The target is a phage head morphogenesis domain-containing protein from Candidatus Jettenia sp. AMX1, possibly just one domain of it.

Target sequence: MADKEHKKYIQKLYKFFMENKDDRPYWQWIAIVDPSTCTQCKVLDGKVFYYNDPIWQKHLPPIHKGCRCRFRAYDHEDIKEKRLCVSKGEHYV

Starting binder, a 65-residue minibinder: PIYLSDKELIDYLEDYDDEMMKIDLEEQIEILKEMIEIIEKQGSTNKFIKQMYEFLKELLEMLSQ

A model of the two together, with the target as the first chain:
Amino acid sequence: MADKEHKKYIQKLYKFFMENKDDRPYWQWIAIVDPSTCTQCKVLDGKVFYYNDPIWQKHLPPIHKGCRCRFRAYDHEDIKEKRLCVSKGEHYV
Amino acid sequence: PIYLSDKELIDYLEDYDDEMMKIDLEEQIEILKEMIEIIEKQGSTNKFIKQMYEFLKELLEMLSQ
């Protein structure tokens, strides 16, 4: 998927997850980790932020050329079952 | 009867999303059709899965243009 299509994909994904934020407010950053992946995407991979964390407004994927990052939406039981912690985006930007 | 629970279906479809990021446009279109087909065959009353279904159809239309 080219950068332009990836950006549109992310805009559609964001809209979809916002429609469900009351049920699935925990969004996990998901990267493809390979030799082309930037350091910031590697650091963010697997991190969970609440849906309204400023990171999703200021650093929504794609964050650079060739970015393949996206995100997943979880409910509270998912967070508990997967043993995930909710982070603050301000610590990563 | 349903083969997967709602949570299992969501997890299964998330694996397809990972695959989509690694392949070309023609393959992406085929993966989207497969994801849509999986939801249609299993059926679900889960609100999130219904919304995912609509999202996948919109994405397929976008990439097929």

The site spans a target helix bearing Tyr9, Lys12, Leu13 and Phe16, strands bearing Ile32's neighbour Ile30 along with Arg70 and Arg72, and an acidic stretch from Asp75 to Asp78. Binder helix 3 lay along the target helix, and helix 1 crossed the charged surface. All structures and binding outcomes here were predicted, and none was measured.

## Design 1

The first changes were Gln28Met/Met52Asp/Phe55Lys. Binder Gln28 had touched target Met1, Met52 had met target Phe16, and Phe55 had nestled among target Tyr9, Lys12, Leu13 and Phe16. Predicted binding fell sharply, and the binder could not be placed reliably. Putting two charges against a largely hydrophobic patch was the likely cause, though no change was isolated.

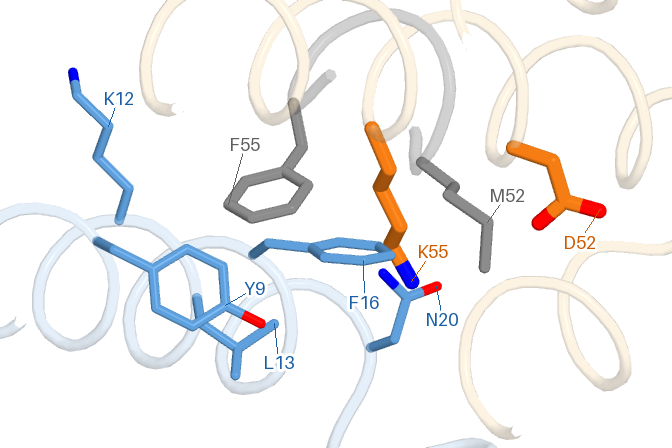
Phe55Lys and Met52Asp overlaid on the earlier pose near target Tyr9 and Phe16, with old side chains gray, new ones orange and target residues blue. Each close-up shows one of several predicted models, with close polar atoms joined by dashes; only those that persist from model to model count as bonds in the text.

## Design 2

Next came Lys7Arg/Phe48Val/Met52Phe. Binder Lys7 had paired with target Asp75 and Asp78, Phe48 had lain against target Phe16, Phe17, Asn20 and Arg24, and Met52 against Phe16. The variant was predicted to bind far less tightly than the starting design. Arg7 added a salt bridge to target Glu77 and Phe52 kept its partner, but Val48 reached only Arg24. I suspect valine was too short to replace the ring.

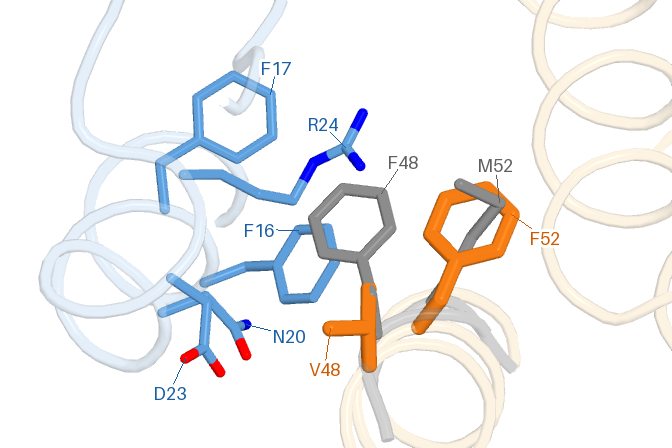
Phe48Val and Met52Phe near target Phe16, Phe17, Asn20 and Arg24.

## Design 3

Phe55Ser alone replaced the binder ring lying among target Tyr9, Lys12, Leu13 and Phe16. This design was expected to fall far short of the starting one. Ser55 touched only Phe16, the pose shifted, and helix 1 lost hydrogen bonds to target Tyr9 and Arg72. Nonpolar bulk at position 55 evidently helped seat the whole binder.

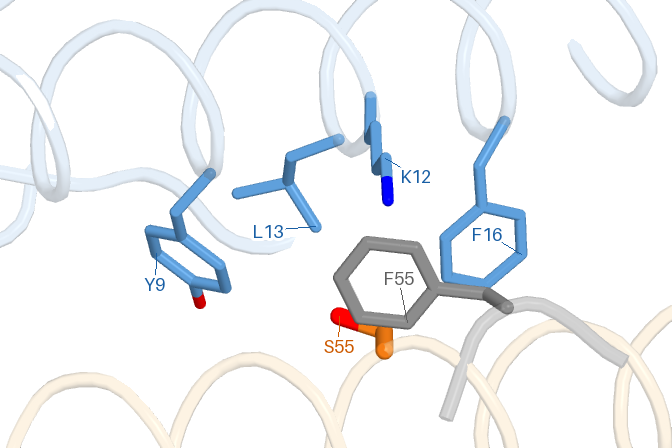
Phe55Ser beside target Tyr9, Lys12, Leu13 and Phe16.

## Design 4

In Asp11Glu/Lys22Glu/Gln51Met, binder Asp11 had grazed target Lys82, Lys22 had rested on target Ile32, and Gln51 had touched target Phe16 while hydrogen-bonding to Asn20. Modelled recognition of the target was about equal to the starting design's, which was kept. Glu22 gained a salt bridge to target Arg68, and Met51 traded the hydrogen bond for packing along target Glu19 and Asn20. These exposed positions may be tolerant, or gains and losses may have cancelled.

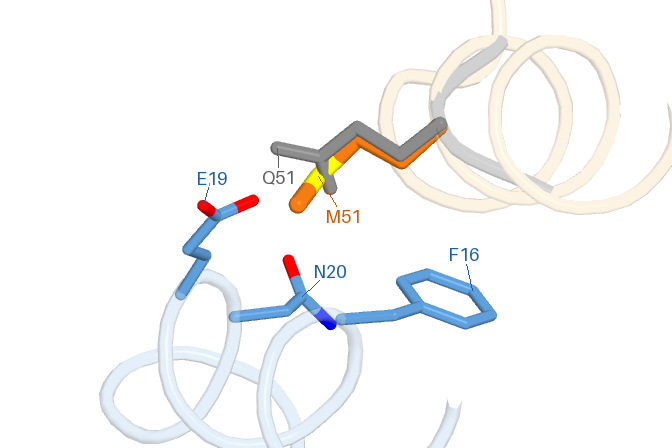
Gln51Met beside target Phe16, Glu19 and Asn20.

## Design 5

Gln51Asn/Phe55Arg/Glu58Asp altered binder helix 3, where Gln51 had met target Phe16 and Asn20, Phe55 had covered the hydrophobic patch, and Glu58 had brushed target Lys12. Predicted binding dropped steeply, and no dependable pose emerged. Arginine probably suited position 55 poorly, bringing a charge against nonpolar surface and close to Lys12.

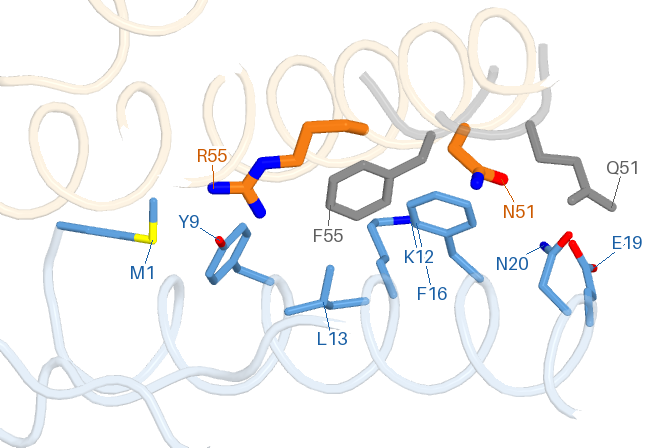
Phe55Arg and Gln51Asn overlaid on the earlier pose near target Tyr9, Lys12, Phe16 and Asn20.

## Design 6

Ile10Val trimmed a helix 1 side chain that only skimmed target Arg24. The variant was predicted to bind about as tightly as the starting design and was not adopted. Val10 made the same glancing contact, so the missing carbon apparently mattered little.

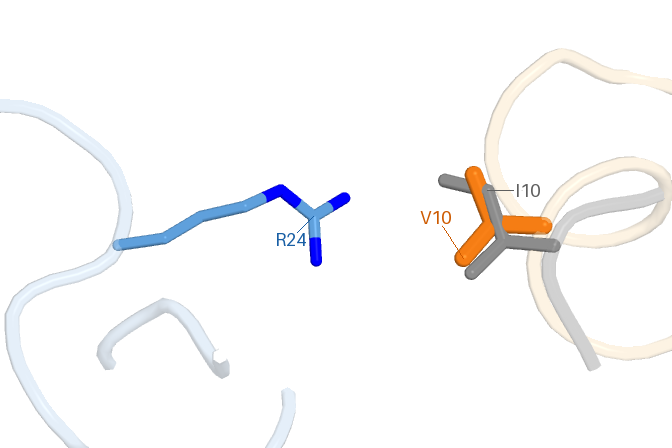
Ile10Val near target Arg24.

## Design 7

Asp17Gly removed a helix 1 side chain that had hydrogen-bonded to target Tyr9 and formed a salt bridge with target Arg70. This design was expected to surpass the starting one by a wide margin, and it became the best design so far.

Gly17 hardly touched Arg70, but its neighbours settled differently. Binder Ile10 now packed against target Arg24, Asp11 paired with target Arg72, and Glu14 moved its backbone hydrogen bond from Arg72 to Arg70. Glycine usually destabilizes a helix, so I infer that the benefit came from room. The aspartate may have held helix 1 away from a better fit.

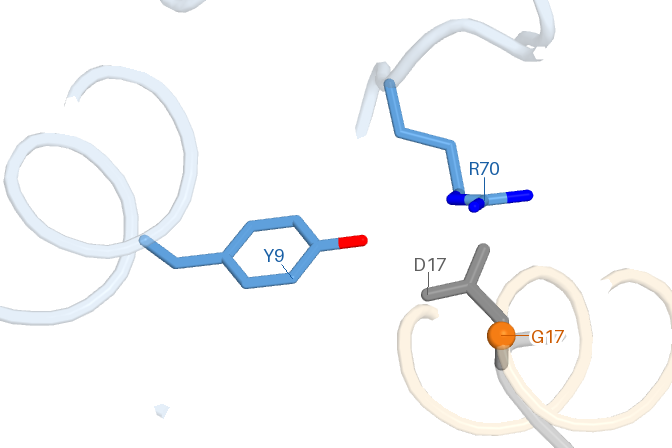
Asp17Gly near target Tyr9 and Arg70.

## Design 8

Lys7Arg/Ile10Gln/Phe55Thr was built on the Gly17 binder. Its Lys7 had engaged the target's acidic stretch, Ile10 target Arg24, and Phe55 the patch around target Tyr9. Modelled recognition was far poorer than in the best design so far. Arg7 preserved its contacts and Gln10 hydrogen-bonded to Arg24 and the backbone of target Ala73, but Thr55 merely grazed target Lys12 and Phe16. The new polar bonds apparently could not repay the lost ring.

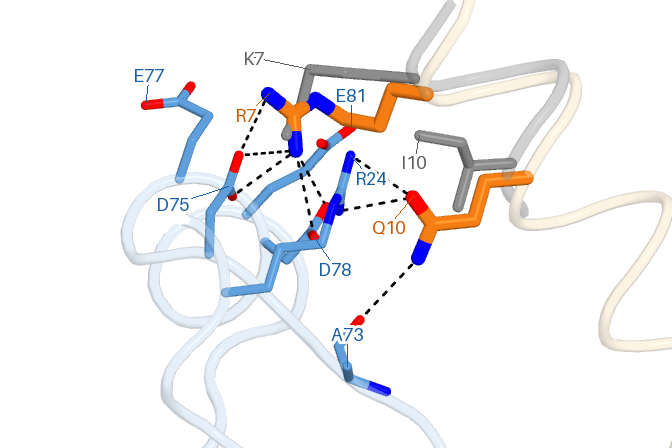
Lys7Arg and Ile10Gln near target Arg24, Ala73, Asp75 and Asp78.

## Design 9

Lys7Arg/Ile10Phe/Phe48Tyr again changed the binder residues facing the target's acidic stretch and Arg24, along with Phe48, which now touched target Phe16, Phe17, Asn20, Arg24 and Ala73. Predicted binding went down. Arg7 kept its salt bridges and Phe10 still met Arg24, while Tyr48 lost Phe17 and Ala73. The hydroxyl may have kept the ring from seating fully, though the bulkier Phe10 could share the blame.

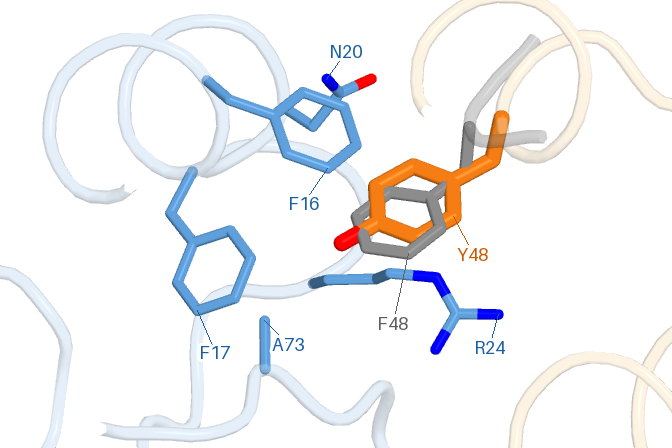
Phe48Tyr near target Phe16, Phe17, Arg24 and Ala73.

## Design 10

In Asp11Phe/Lys47Asn/Phe48Met, binder Asp11 had bridged target Arg72 and Lys82, Lys47 had brushed target Glu19 and Asn20, and Phe48 had reached in to target Phe17 and Ala73. The variant was predicted to bind much less tightly than the best design so far. Phe11 swapped salt bridges for packing on target Tyr74, Asp78 and Lys82, and Asn47 made no lasting contact. Met48 missed Phe17 and Ala73, again suggesting that phenylalanine's shape mattered there.

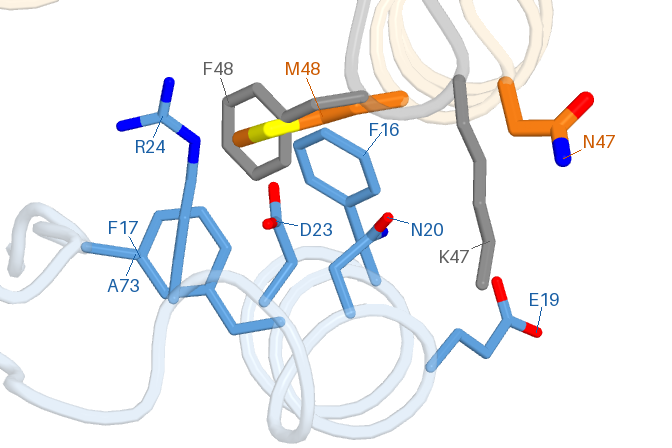
Phe48Met and Lys47Asn near target Phe16, Phe17, Glu19 and Asn20.

## Design 11

Ile10Tyr/Gln51Arg/Phe55Ile changed the binder's contacts with target Arg24, with Phe16 and Asn20, and with the hydrophobic patch, respectively. This design was expected to fall short of the best so far. Tyr10 added target Phe16 and Arg51 paired with target Glu19, while Ile55 held Tyr9, Lys12 and Phe16 but lost Leu13. The setback was smaller than in designs with polar residues at 55, consistent with isoleucine partly substituting for the ring.

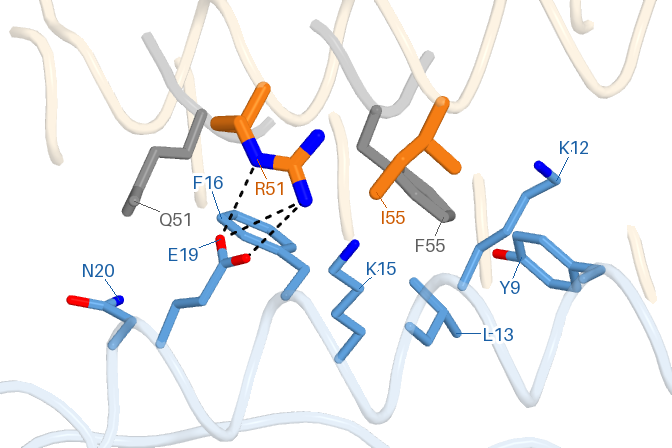
Phe55Ile and Gln51Arg near target Tyr9, Leu13, Phe16 and Glu19.

## Design 12

Glu14Phe/Asp18Ala/Leu63Tyr replaced two binder acids that had engaged target Arg70 and Arg72, plus a leucine resting on target Glu5. Modelled recognition was poorer than in the best design so far. Phe14 packed against target Phe17 and Arg72, but Ala18 and Tyr63 scarcely reached the target. Losing the salt bridges probably hurt, since exposed arginines suit carboxylate partners.

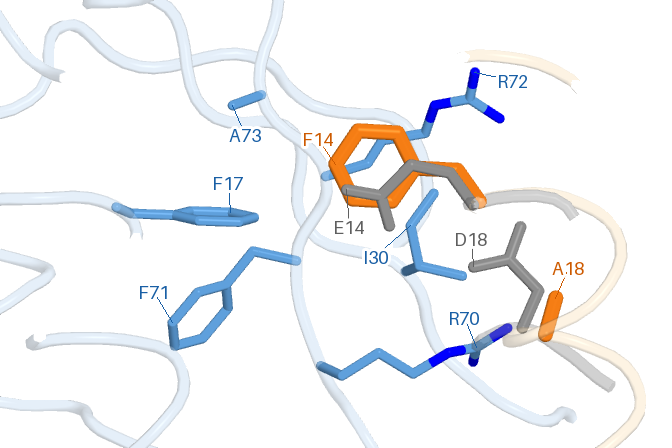
Glu14Phe and Asp18Ala near target Phe17, Arg70 and Arg72.

## Design 13

Asn46Lys changed a binder loop residue just before helix 3 that had no persistent target contact. Predicted binding fell sharply. Lys46 made no lasting contact either, yet distant salt bridges disappeared, including binder Lys7 to target Asp75. The local contacts do not explain this. Asparagine often caps the start of a helix, so it may have been positioning helix 3.

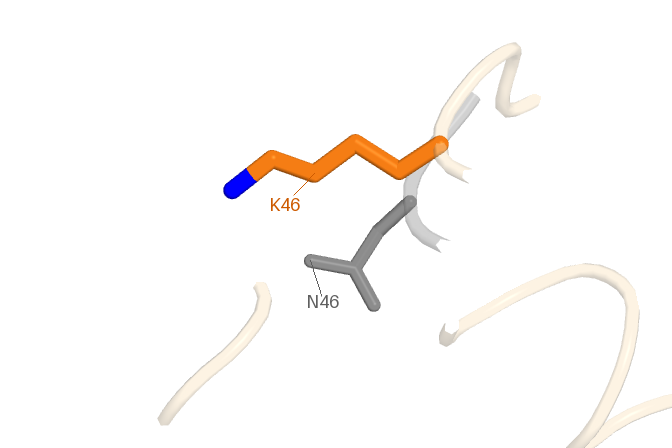
Asn46Lys with the old binder overlaid on the new pose, and no target residue near enough to draw.

## Design 14

Met52Phe was now tried alone, where the binder's methionine touched target Phe16. The variant was predicted to bind about as tightly as the best design so far, which was kept. Phe52 met the same ring, so either nonpolar side chain seemed adequate. The salt bridge from binder Asp11 to target Arg72 vanished without evident net cost, so its loss in earlier designs probably explained little.

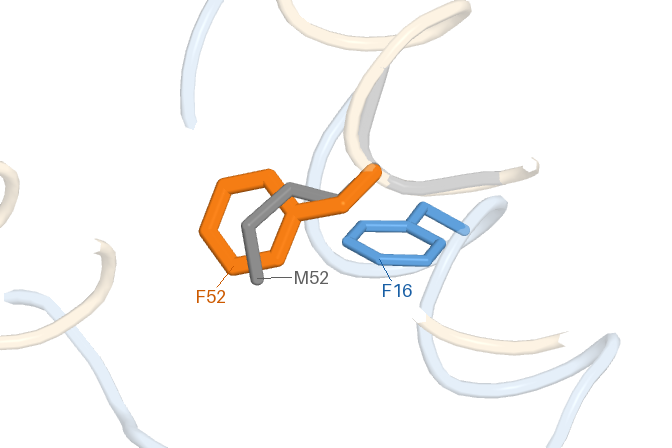
Met52Phe against target Phe16.

## Design 15

In Asp6Pro/Lys7Arg/Gln51Asp, binder Asp6 had made no steady contact, Lys7 had paired with target Asp75 and Asp78, and Gln51 had met target Phe16 and Asn20. This design was expected to surpass the best so far, and all three changes were carried forward.

Arg7 added a salt bridge to target Glu77. Asp51 kept glutamine's contacts despite nearing the like charge of target Glu19, whose backbone gained a hydrogen bond from binder Lys47. Pro6 stayed off the target but may have steadied the first turn of helix 1. No single change can be credited, particularly as Arg7 had also appeared in weaker designs.

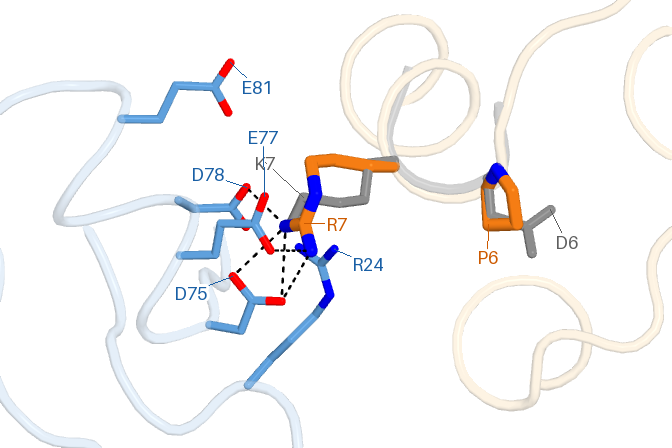
Lys7Arg and Asp6Pro near target Asp75, Glu77 and Asp78.

## Design 16

Met52Phe was repeated on this new background, where binder Met52 still touched target Phe16. Modelled recognition was about equal to that of the best design so far, and methionine stayed. Phe52 again met only Phe16, suggesting that the larger ring found nothing more to cover.

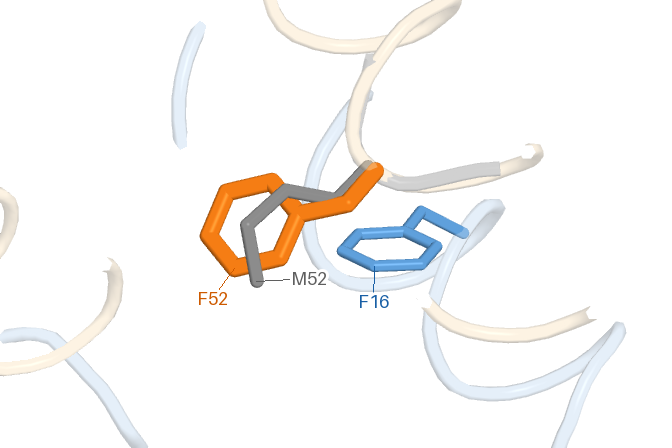
Met52Phe beside target Phe16.

## What the target wants

The best design overall was design 15, carrying Asp6Pro/Lys7Arg/Asp17Gly/Gln51Asp. It had a confidently modelled interface and was predicted to bind far better than the start.

Final sequence: PIYLSPRELIDYLEDYGDEMMKIDLEEQIEILKEMIEIIEKQGSTNKFIKDMYEFLKELLEMLSQ

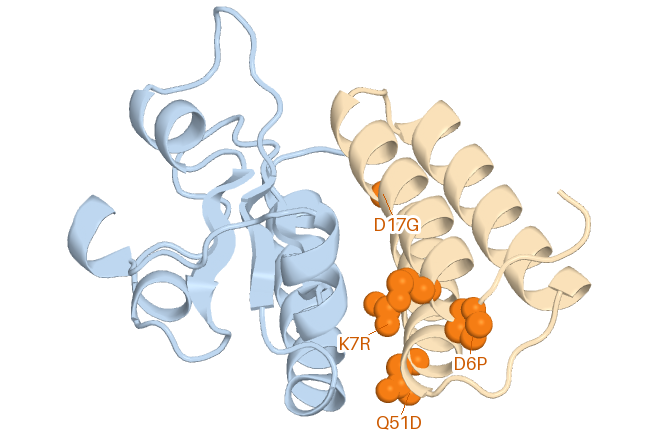
The final complex, with the target pale blue, the binder pale orange and side chains that differ from the start as orange spheres.

The predictions favor two phenylalanines on binder helix 3: Phe55 among target Tyr9, Lys12, Leu13 and Phe16, and Phe48 reaching target Phe17 and Ala73. Every design replacing either fared worse, although only Phe55Ser isolated the effect. Between them, position 52 accepted methionine or phenylalanine, and position 51 seemed permissive.

On helix 1, the predictions favor glycine over aspartate at 17, acids at 14 and 18 facing target Arg70 and Arg72, and a basic residue at 7 facing the target's acidic stretch. They argue against small or charged residues on the hydrophobic patch, and against replacing binder Asn46 with lysine, even though that position lies off the interface.